Scientist: The target is a DUF4166 domain-containing protein from Xanthomonadales: MLQALHRSGGALGGQVALSTGTGPAGYIGRRLARRLGIPIDRARRGFRVDIVHDAETMQWRRRFDDGSELISVFRPVGRYPDGHWLESTGPARMKLAVELDDGGWRWRLRGVEVRGVPLPLFLFPRTDAYKRIEDGGRYRFAVAFSLFPFGELLRYEGALHAVPADAAVTDERVAS

The starting binder is an antibody Fv: VH: EVTLKESGPALVKPTQTLTLTCTFSGFSLNTEYVGVGWIRQPPGKALEWLANIFIEDDKFYNPSLKNRLTISKDTSKNQVVLTMTNMDPVDTATYYCARVLGIGIDVWGQGTMVTVSS VL: DIQMTQSPSSLSASVGDRVTITCLASEDIFIYLAWYQQKPGKAPKLLIYAVVALESGVPSRFSGSGSGTDYTLTISSLQPEDFATYYCQQSPPPYYTFGGGTKVEIK

Here is the predicted structure of the unmutated complex.
Amino acid sequence: MLQALHRSGGALGGQVALSTGTGPAGYIGRRLARRLGIPIDRARRGFRVDIVHDAETMQWRRRFDDGSELISVFRPVGRYPDGHWLESTGPARMKLAVELDDGGWRWRLRGVEVRGVPLPLFLFPRTDAYKRIEDGGRYRFAVAFSLFPFGELLRYEGALHAVPADAAVTDERVAS
Amino acid sequence: EVTLKESGPALVKPTQTLTLTCTFSGFSLNTEYVGVGWIRQPPGKALEWLANIFIEDDKFYNPSLKNRLTISKDTSKNQVVLTMTNMDPVDTATYYCARVLGIGIDVWGQGTMVTVSS
Amino acid sequence: DIQMTQSPSSLSASVGDRVTITCLASEDIFIYLAWYQQKPGKAPKLLIYAVVALESGVPSRFSGSGSGTDYTLTISSLQPEDFATYYCQQSPPPYYTFGGGTKVEIK
Repeated sequence: MLQALHRSGGALGGQVALSTGTGPAGYIGRRLARRLGIPIDRARRGFRVDIVHDAETMQWRRRFDDGSELISVFRPVGRYPDGHWLESTGPARMKLAVELDDGGWRWRLRGVEVRGVPLPLFLFPRTDAYKRIEDGGRYRFAVAFSLFPFGELLRYEGALHAVPADAAVTDERVAS
Repeated sequence: EVTLKESGPALVKPTQTLTLTCTFSGFSLNTEYVGVGWIRQPPGKALEWLANIFIEDDKFYNPSLKNRLTISKDTSKNQVVLTMTNMDPVDTATYYCARVLGIGIDVWGQGTMVTVSS
Repeated sequence: DIQMTQSPSSLSASVGDRVTITCLASEDIFIYLAWYQQKPGKAPKLLIYAVVALESGVPSRFSGSGSGTDYTLTISSLQPEDFATYYCQQSPPPYYTFGGGTKVEIK
């Protein structure tokens, strides 16, 4: 189910819990969330992921129930196991590896280039994202960002299920 | 305790090459979280960043001085060396080495004054 | 290159005054802004990193704020030992840039 969804496209939906660190980590986490378009003014939100393919790219359209969107465009480079995906965000390009793990997979940051200059990874918030299938076909995920010496800055996580492609994102308080 | 100490000549003649050594303790450039950098300050003037070196020999230079600067390290000796060619009286300054993080420069050496004159 | 414009270049204030120093970046520098204090004849000392985080041992009268391109160092109640020059500095991406400095003189 999960691998087929990633290859052929589709949609997942559910609720997500959002949190930041405390003190300086919280300040940085809020700045990062604003930069990424992640709405952290509420601790829980409706969340949907649409995965769309074309001949050259895969798009992950992450949508929250306030209309906020986080769109990632991935381009494959090379071949498994030595290949990687490129994600471009503003002046930055990121090399990402995919690792298979217990019926799921992870995206791991392998390199960052800013304005054509490769930079040491520790200068940037580290992203740790994992996904796995639970019993009953629920899709569990977590995305966390951290930066030394602050630790975890920002996290959003939840359990999702397959949804019809035309289903709207629902605020938990309005959905009954 | 983290310390850094600069060493090198106090006086250099114009056109000569300046070589400064930073000897540090309390940390290692074998970790992926720190680097060593060089900053100078002409008398009565602002701080000016010169160069950084990190693990894996990642080196970065002030673009306005790039052609005159070389930074290198010897991690077995806990030393970083800065070389600056074609010295001029305007390069008279206090030179600092410092521990560099991604988020700032947290420990500074005491600095060494280098005078460039005939 | 990122340009850092620091203001004022100097100021005079009395003990107990609230002092504000500003730093403008030529582009958004996210969280990569630090503040340093330098007393005459001494090496600079890190005060604040990541815009808001106080370095260990720095008195709580110092605070940092800002976002995007606009950043501020505040001293809530100026003390005699705060006579110094203050520098802002951006760190990554790949080059480091200092502001021109603000000399704080105690009346």

Where do they meet?

Colleague: At a largely hydrophobic site. Target helices supply P24, Y27, I28, R31, L32 and R35, alongside the stretches V114 to P125 and L147 to F150. Antibody residues are marked heavy or light and numbered sequentially along each chain. All structures and binding outcomes here are predictions, not measurements.

Scientist: Which way does binding move with heavy F60I + light A50L?

Colleague: Heavy F60 rests on target L119 and P120, and light A50 on target F150. Sharply downward: predicted binding deteriorates, so the starting design remains our reference, the best so far. No reliable pose emerges. Losing a ring or crowding a small position could be responsible.

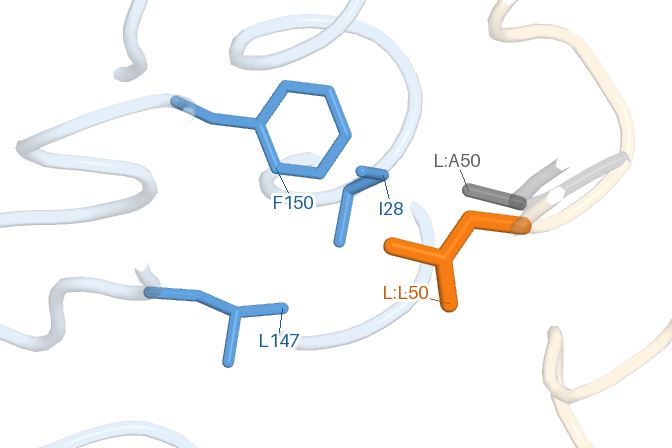
Light A50L near target I28, L147 and F150, with the old side chain gray, the new one orange and target residues blue. These views use one predicted model apiece and draw its polar contacts as dashes; a bond that most other predictions lack is treated as absent in the text.

Scientist: Does light F30D damage binding?

Colleague: Light F30 lies against target R31, L32 and R35. It does; modelled binding suffers. Aspartate keeps the backbone hydrogen bond to R31 and forms salt bridges with both arginines, but these apparently cannot replace the ring's packing.

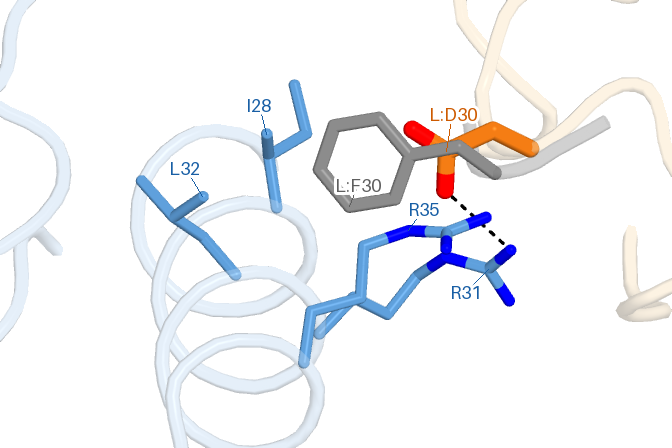
Light F30D beside target I28, R31, L32 and R35.

Scientist: What's the verdict on light P92L?

Colleague: This CDR-L3 proline touches target L123. Favourable: predicted binding improves, and this variant becomes the reference. Leucine has no stable target contact, while heavy E32 gains target F122 and heavy I103 loses target P149. Replacing proline may let the loop settle differently, but the contacts give no clear explanation.

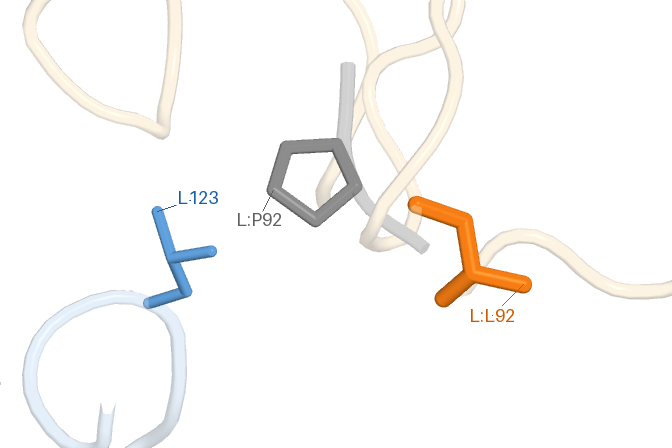
Light P92L with target L123.

Scientist: In which direction does light Y32F take binding?

Colleague: The tyrosine hydrogen-bonds to the backbone of target L123. Downward: computed binding deteriorates. Phenylalanine makes no lasting contact, and packing shifts elsewhere. The missing hydroxyl probably matters because it supplied that bond.

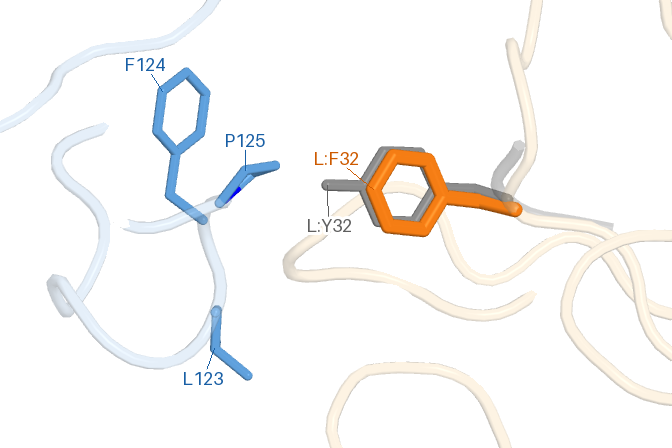
Light Y32F near target L123, F124 and P125.

Scientist: Is heavy Y33H harmful to binding?

Colleague: Heavy Y33 sits against target F122 and F148. It isn't; predicted binding is about level, and the reference stays. Histidine keeps only F148, and heavy F60 loses target L119. A smaller aromatic ring seems adequate here.

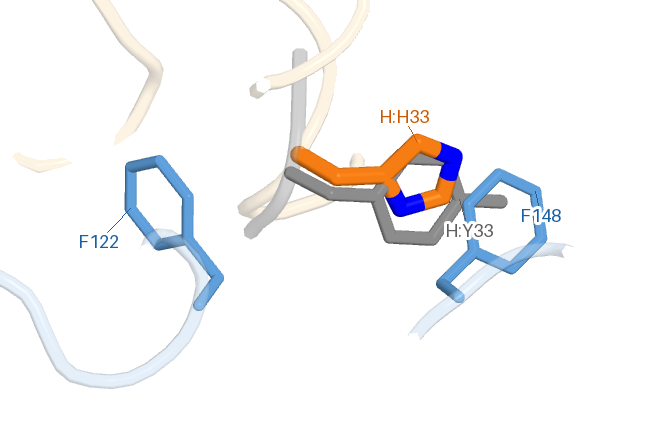
Heavy Y33H with target F122 and F148.

Scientist: How do you judge light P94Y?

Colleague: This CDR-L3 proline meets target L119. Unfavourable, with weaker binding expected. Tyrosine retains L119 and adds target L123, so the contacts don't explain the decline. Perhaps the loop needs proline's rigidity at this position.

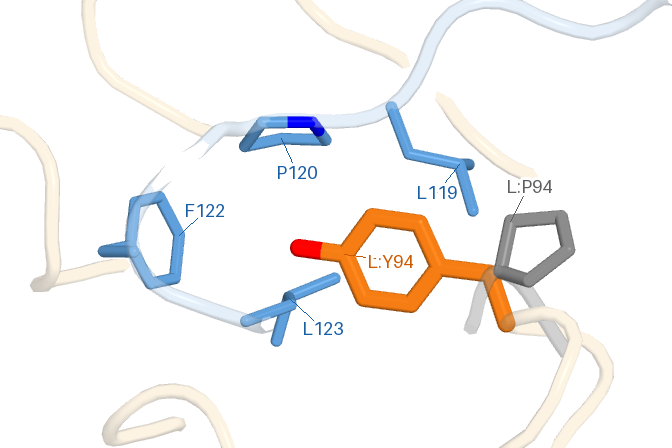
Light P94Y among target L119, P120, F122 and L123.

Scientist: For heavy D58V + heavy G104S, does binding shift either way?

Colleague: Heavy D58 touches target P120, while heavy G104 has no consistent target partner. There is no clear predicted shift, so neither change is kept. Valine still meets P120, serine stays unengaged, and heavy I103 loses target F150. The proline contact apparently needs no charge.

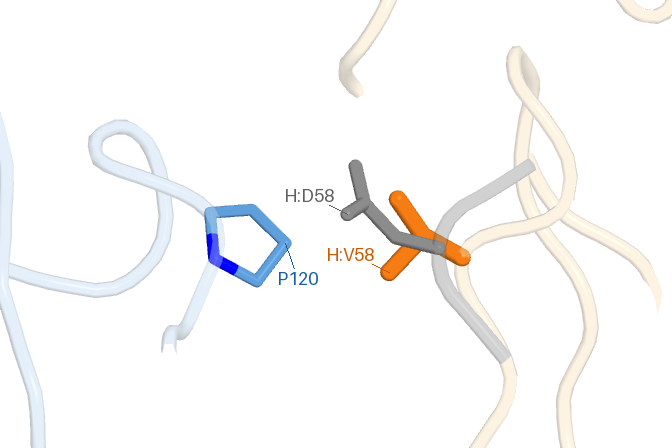
Heavy D58V beside target P120.

Scientist: Assess whether heavy Y33V + heavy F54I damages binding.

Colleague: Both rings press on target F122, and heavy Y33 also on target F148. It does; modelled binding suffers badly. Both replacements reach F122 and isoleucine adds target P120, but valine misses F148. Heavy E32 also loses F122, and light G66 a hydrogen bond to target R31. Branched side chains may fit this aromatic patch poorly, though neither change is isolated.

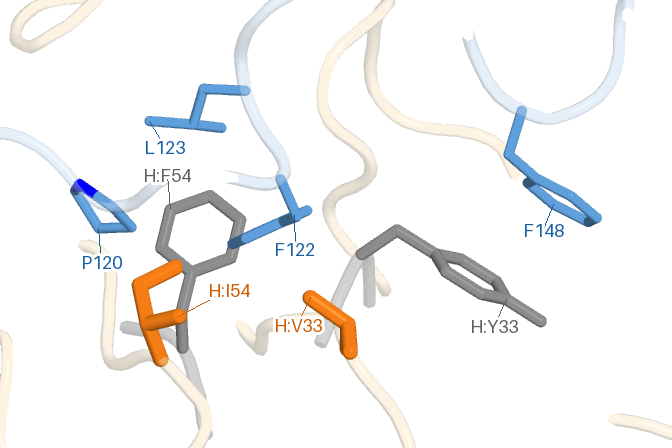
Heavy Y33V + heavy F54I with target P120, F122, L123 and F148.

Scientist: What's the verdict on heavy F54Y?

Colleague: The CDR-H2 phenylalanine contacts target F122. Neutral: predicted binding is essentially unchanged, and the reference stands. Tyrosine holds F122 and reaches target L123, suggesting room for a hydroxyl but little benefit from it.

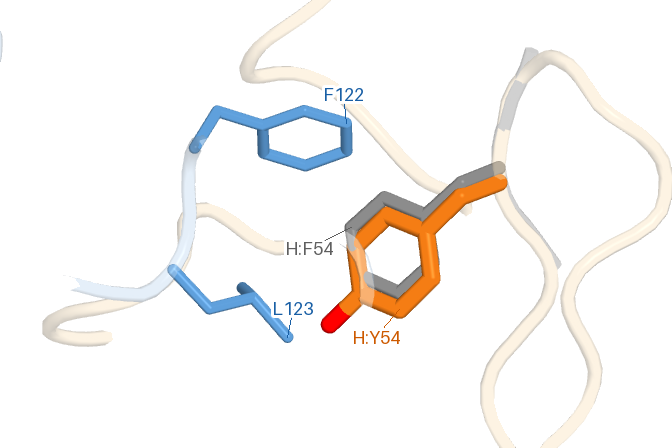
Heavy F54Y beside target F122 and L123.

Scientist: Which way does heavy F60Y move binding?

Colleague: That ring covers target L119 and P120. Neither way appreciably, by prediction, so phenylalanine stays. Tyrosine preserves both contacts and hydrogen-bonds to the backbone of target P118, which may only repay the cost of displacing water.

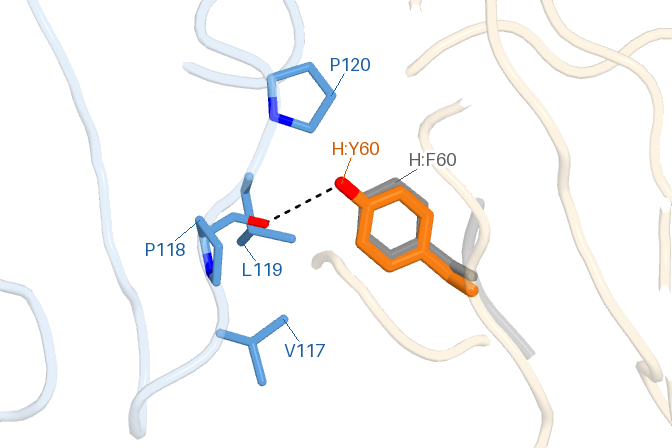
Heavy F60Y along target V117, P118, L119 and P120.

Scientist: Does light E27Q + light V52L hurt binding?

Colleague: Light E27 forms a salt bridge with target R115, and light V52 nestles against target P24 and Y27. It does; computed binding suffers. Glutamine only grazes R115, while leucine keeps both of valine's partners. The lost charge pair is a plausible cause, but leucine's bulk could contribute.

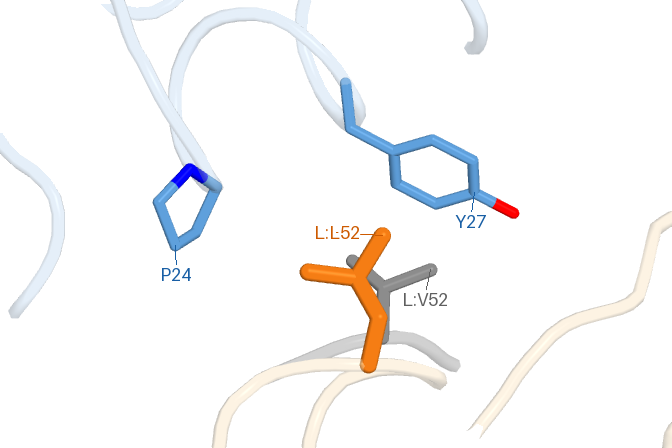
Light V52L against target P24 and Y27.

Scientist: How does heavy D58G + light F30L fare?

Colleague: Heavy D58 meets target P120, and light F30 spans target R31, L32 and R35. Very unfavourably, with much weaker predicted binding. Glycine gives up P120. Leucine packs only against R35, although its backbone and light Y71 hydrogen-bond to R31. Reduced packing at either position could account for the drop.

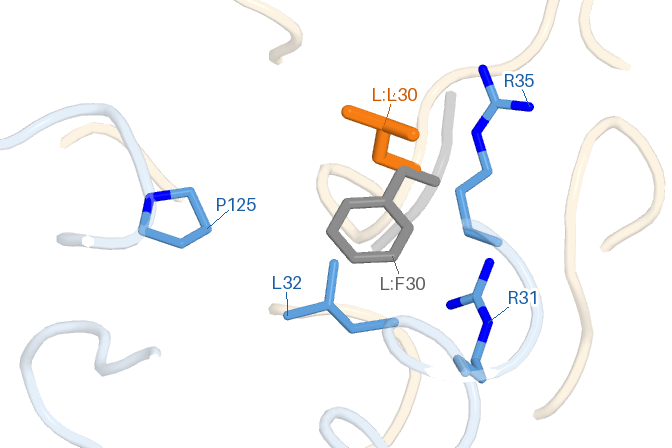
Light F30L near target R31, L32, R35 and P125.

Scientist: What direction does binding take with heavy Y33L + light V51W?

Colleague: Heavy Y33 contacts target F122 and F148, and light V51 target Y27. Steeply downward: modelled binding deteriorates. There is no trustworthy pose to read contacts from. Tryptophan might crowd the helix, or leucine might be a poor substitute for the ring.

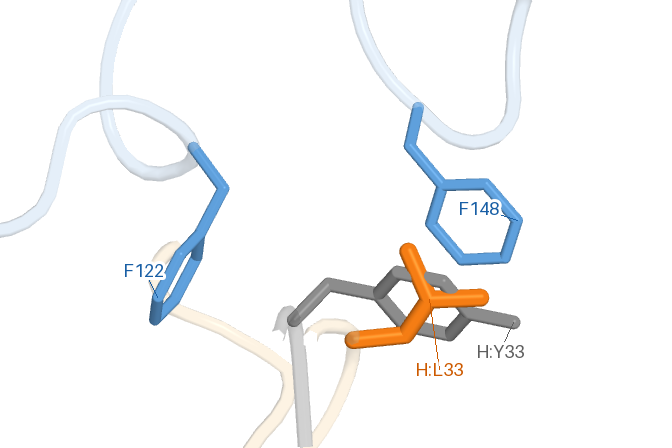
Heavy Y33L laid onto the reference's pose, with target F122 and F148.

Scientist: Does heavy F54Y + heavy V100L damage binding?

Colleague: Heavy F54 leans on target F122, while heavy V100 in CDR-H3 has no persistent target contact. It doesn't; predicted binding improves, making this the reference. Tyrosine touches target P120 and F122. Leucine stays off the target, but heavy L101 gains target F148, and heavy I103 trades target F150 for L123. Since heavy F54Y alone is neutral, heavy V100L probably helps by repositioning CDR-H3, alone or in concert with the tyrosine.

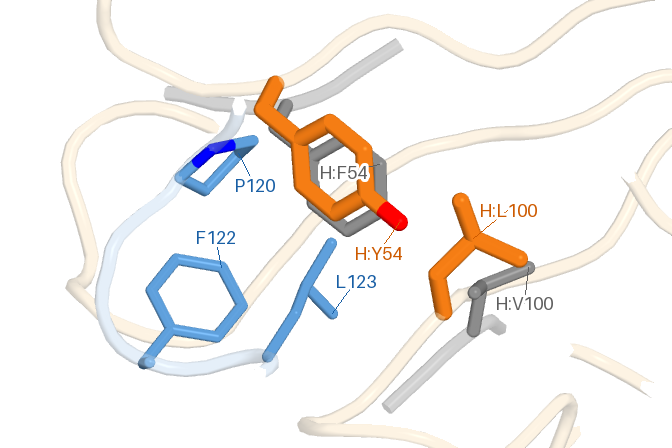
Heavy F54Y + heavy V100L with target P120, F122 and L123.

Scientist: What's the verdict on heavy D58V in this reference?

Colleague: The aspartate still touches target P120. Neutral: expected binding is about the same, and the change isn't kept. Valine maintains that contact while heavy F60 loses it, again suggesting that the charge is dispensable.

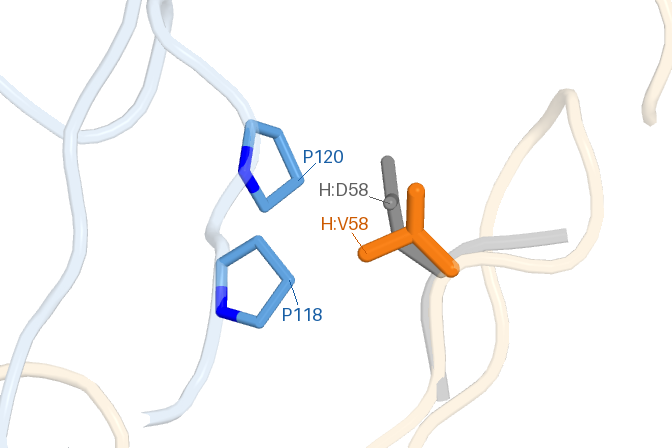
Heavy D58V near target P118 and P120.

Scientist: Which design is best overall?

Colleague: The one carrying light P92L + heavy F54Y + heavy V100L, predicted to bind far better than the start, with a confidently modelled interface: VH: EVTLKESGPALVKPTQTLTLTCTFSGFSLNTEYVGVGWIRQPPGKALEWLANIYIEDDKFYNPSLKNRLTISKDTSKNQVVLTMTNMDPVDTATYYCARLLGIGIDVWGQGTMVTVSS VL: DIQMTQSPSSLSASVGDRVTITCLASEDIFIYLAWYQQKPGKAPKLLIYAVVALESGVPSRFSGSGSGTDYTLTISSLQPEDFATYYCQQSLPPYYTFGGGTKVEIK

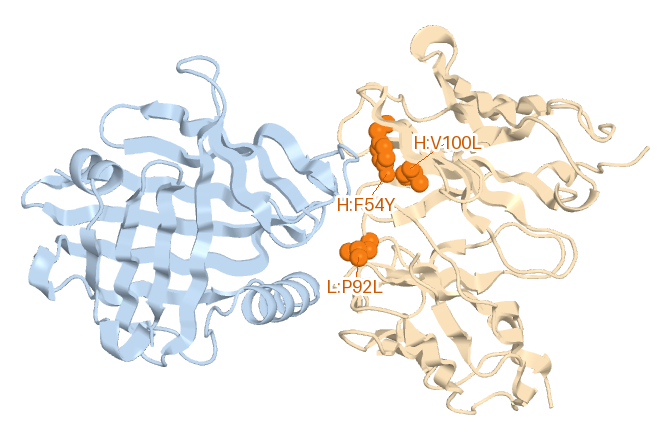
The whole final complex, with the target pale blue, the binder pale orange and side chains that differ from the start as orange spheres.

Scientist: So what does this target want from a binder?

Colleague: The predictions favour rings at heavy 33, 54 and 60, against target L119, P120, F122 and F148. Histidine is tolerated at heavy 33 and tyrosine at the other two, while heavy 58 accepts aspartate or valine. They also favour phenylalanine at light 30 across target R31, L32 and R35, tyrosine at light 32 for the backbone of target L123, and proline at light 94. Leucines at light 92 and heavy 100, the latter alongside heavy Y54, seem to help indirectly through loop shape.

They argue against trading the light 30 ring for a negative charge or removing the light 32 hydroxyl. More tentatively, since these changes come in pairs, they discourage swapping interface rings for aliphatic side chains, neutralising light E27, and enlarging light 50 to 52, where compact residues meet target P24, Y27 and F150.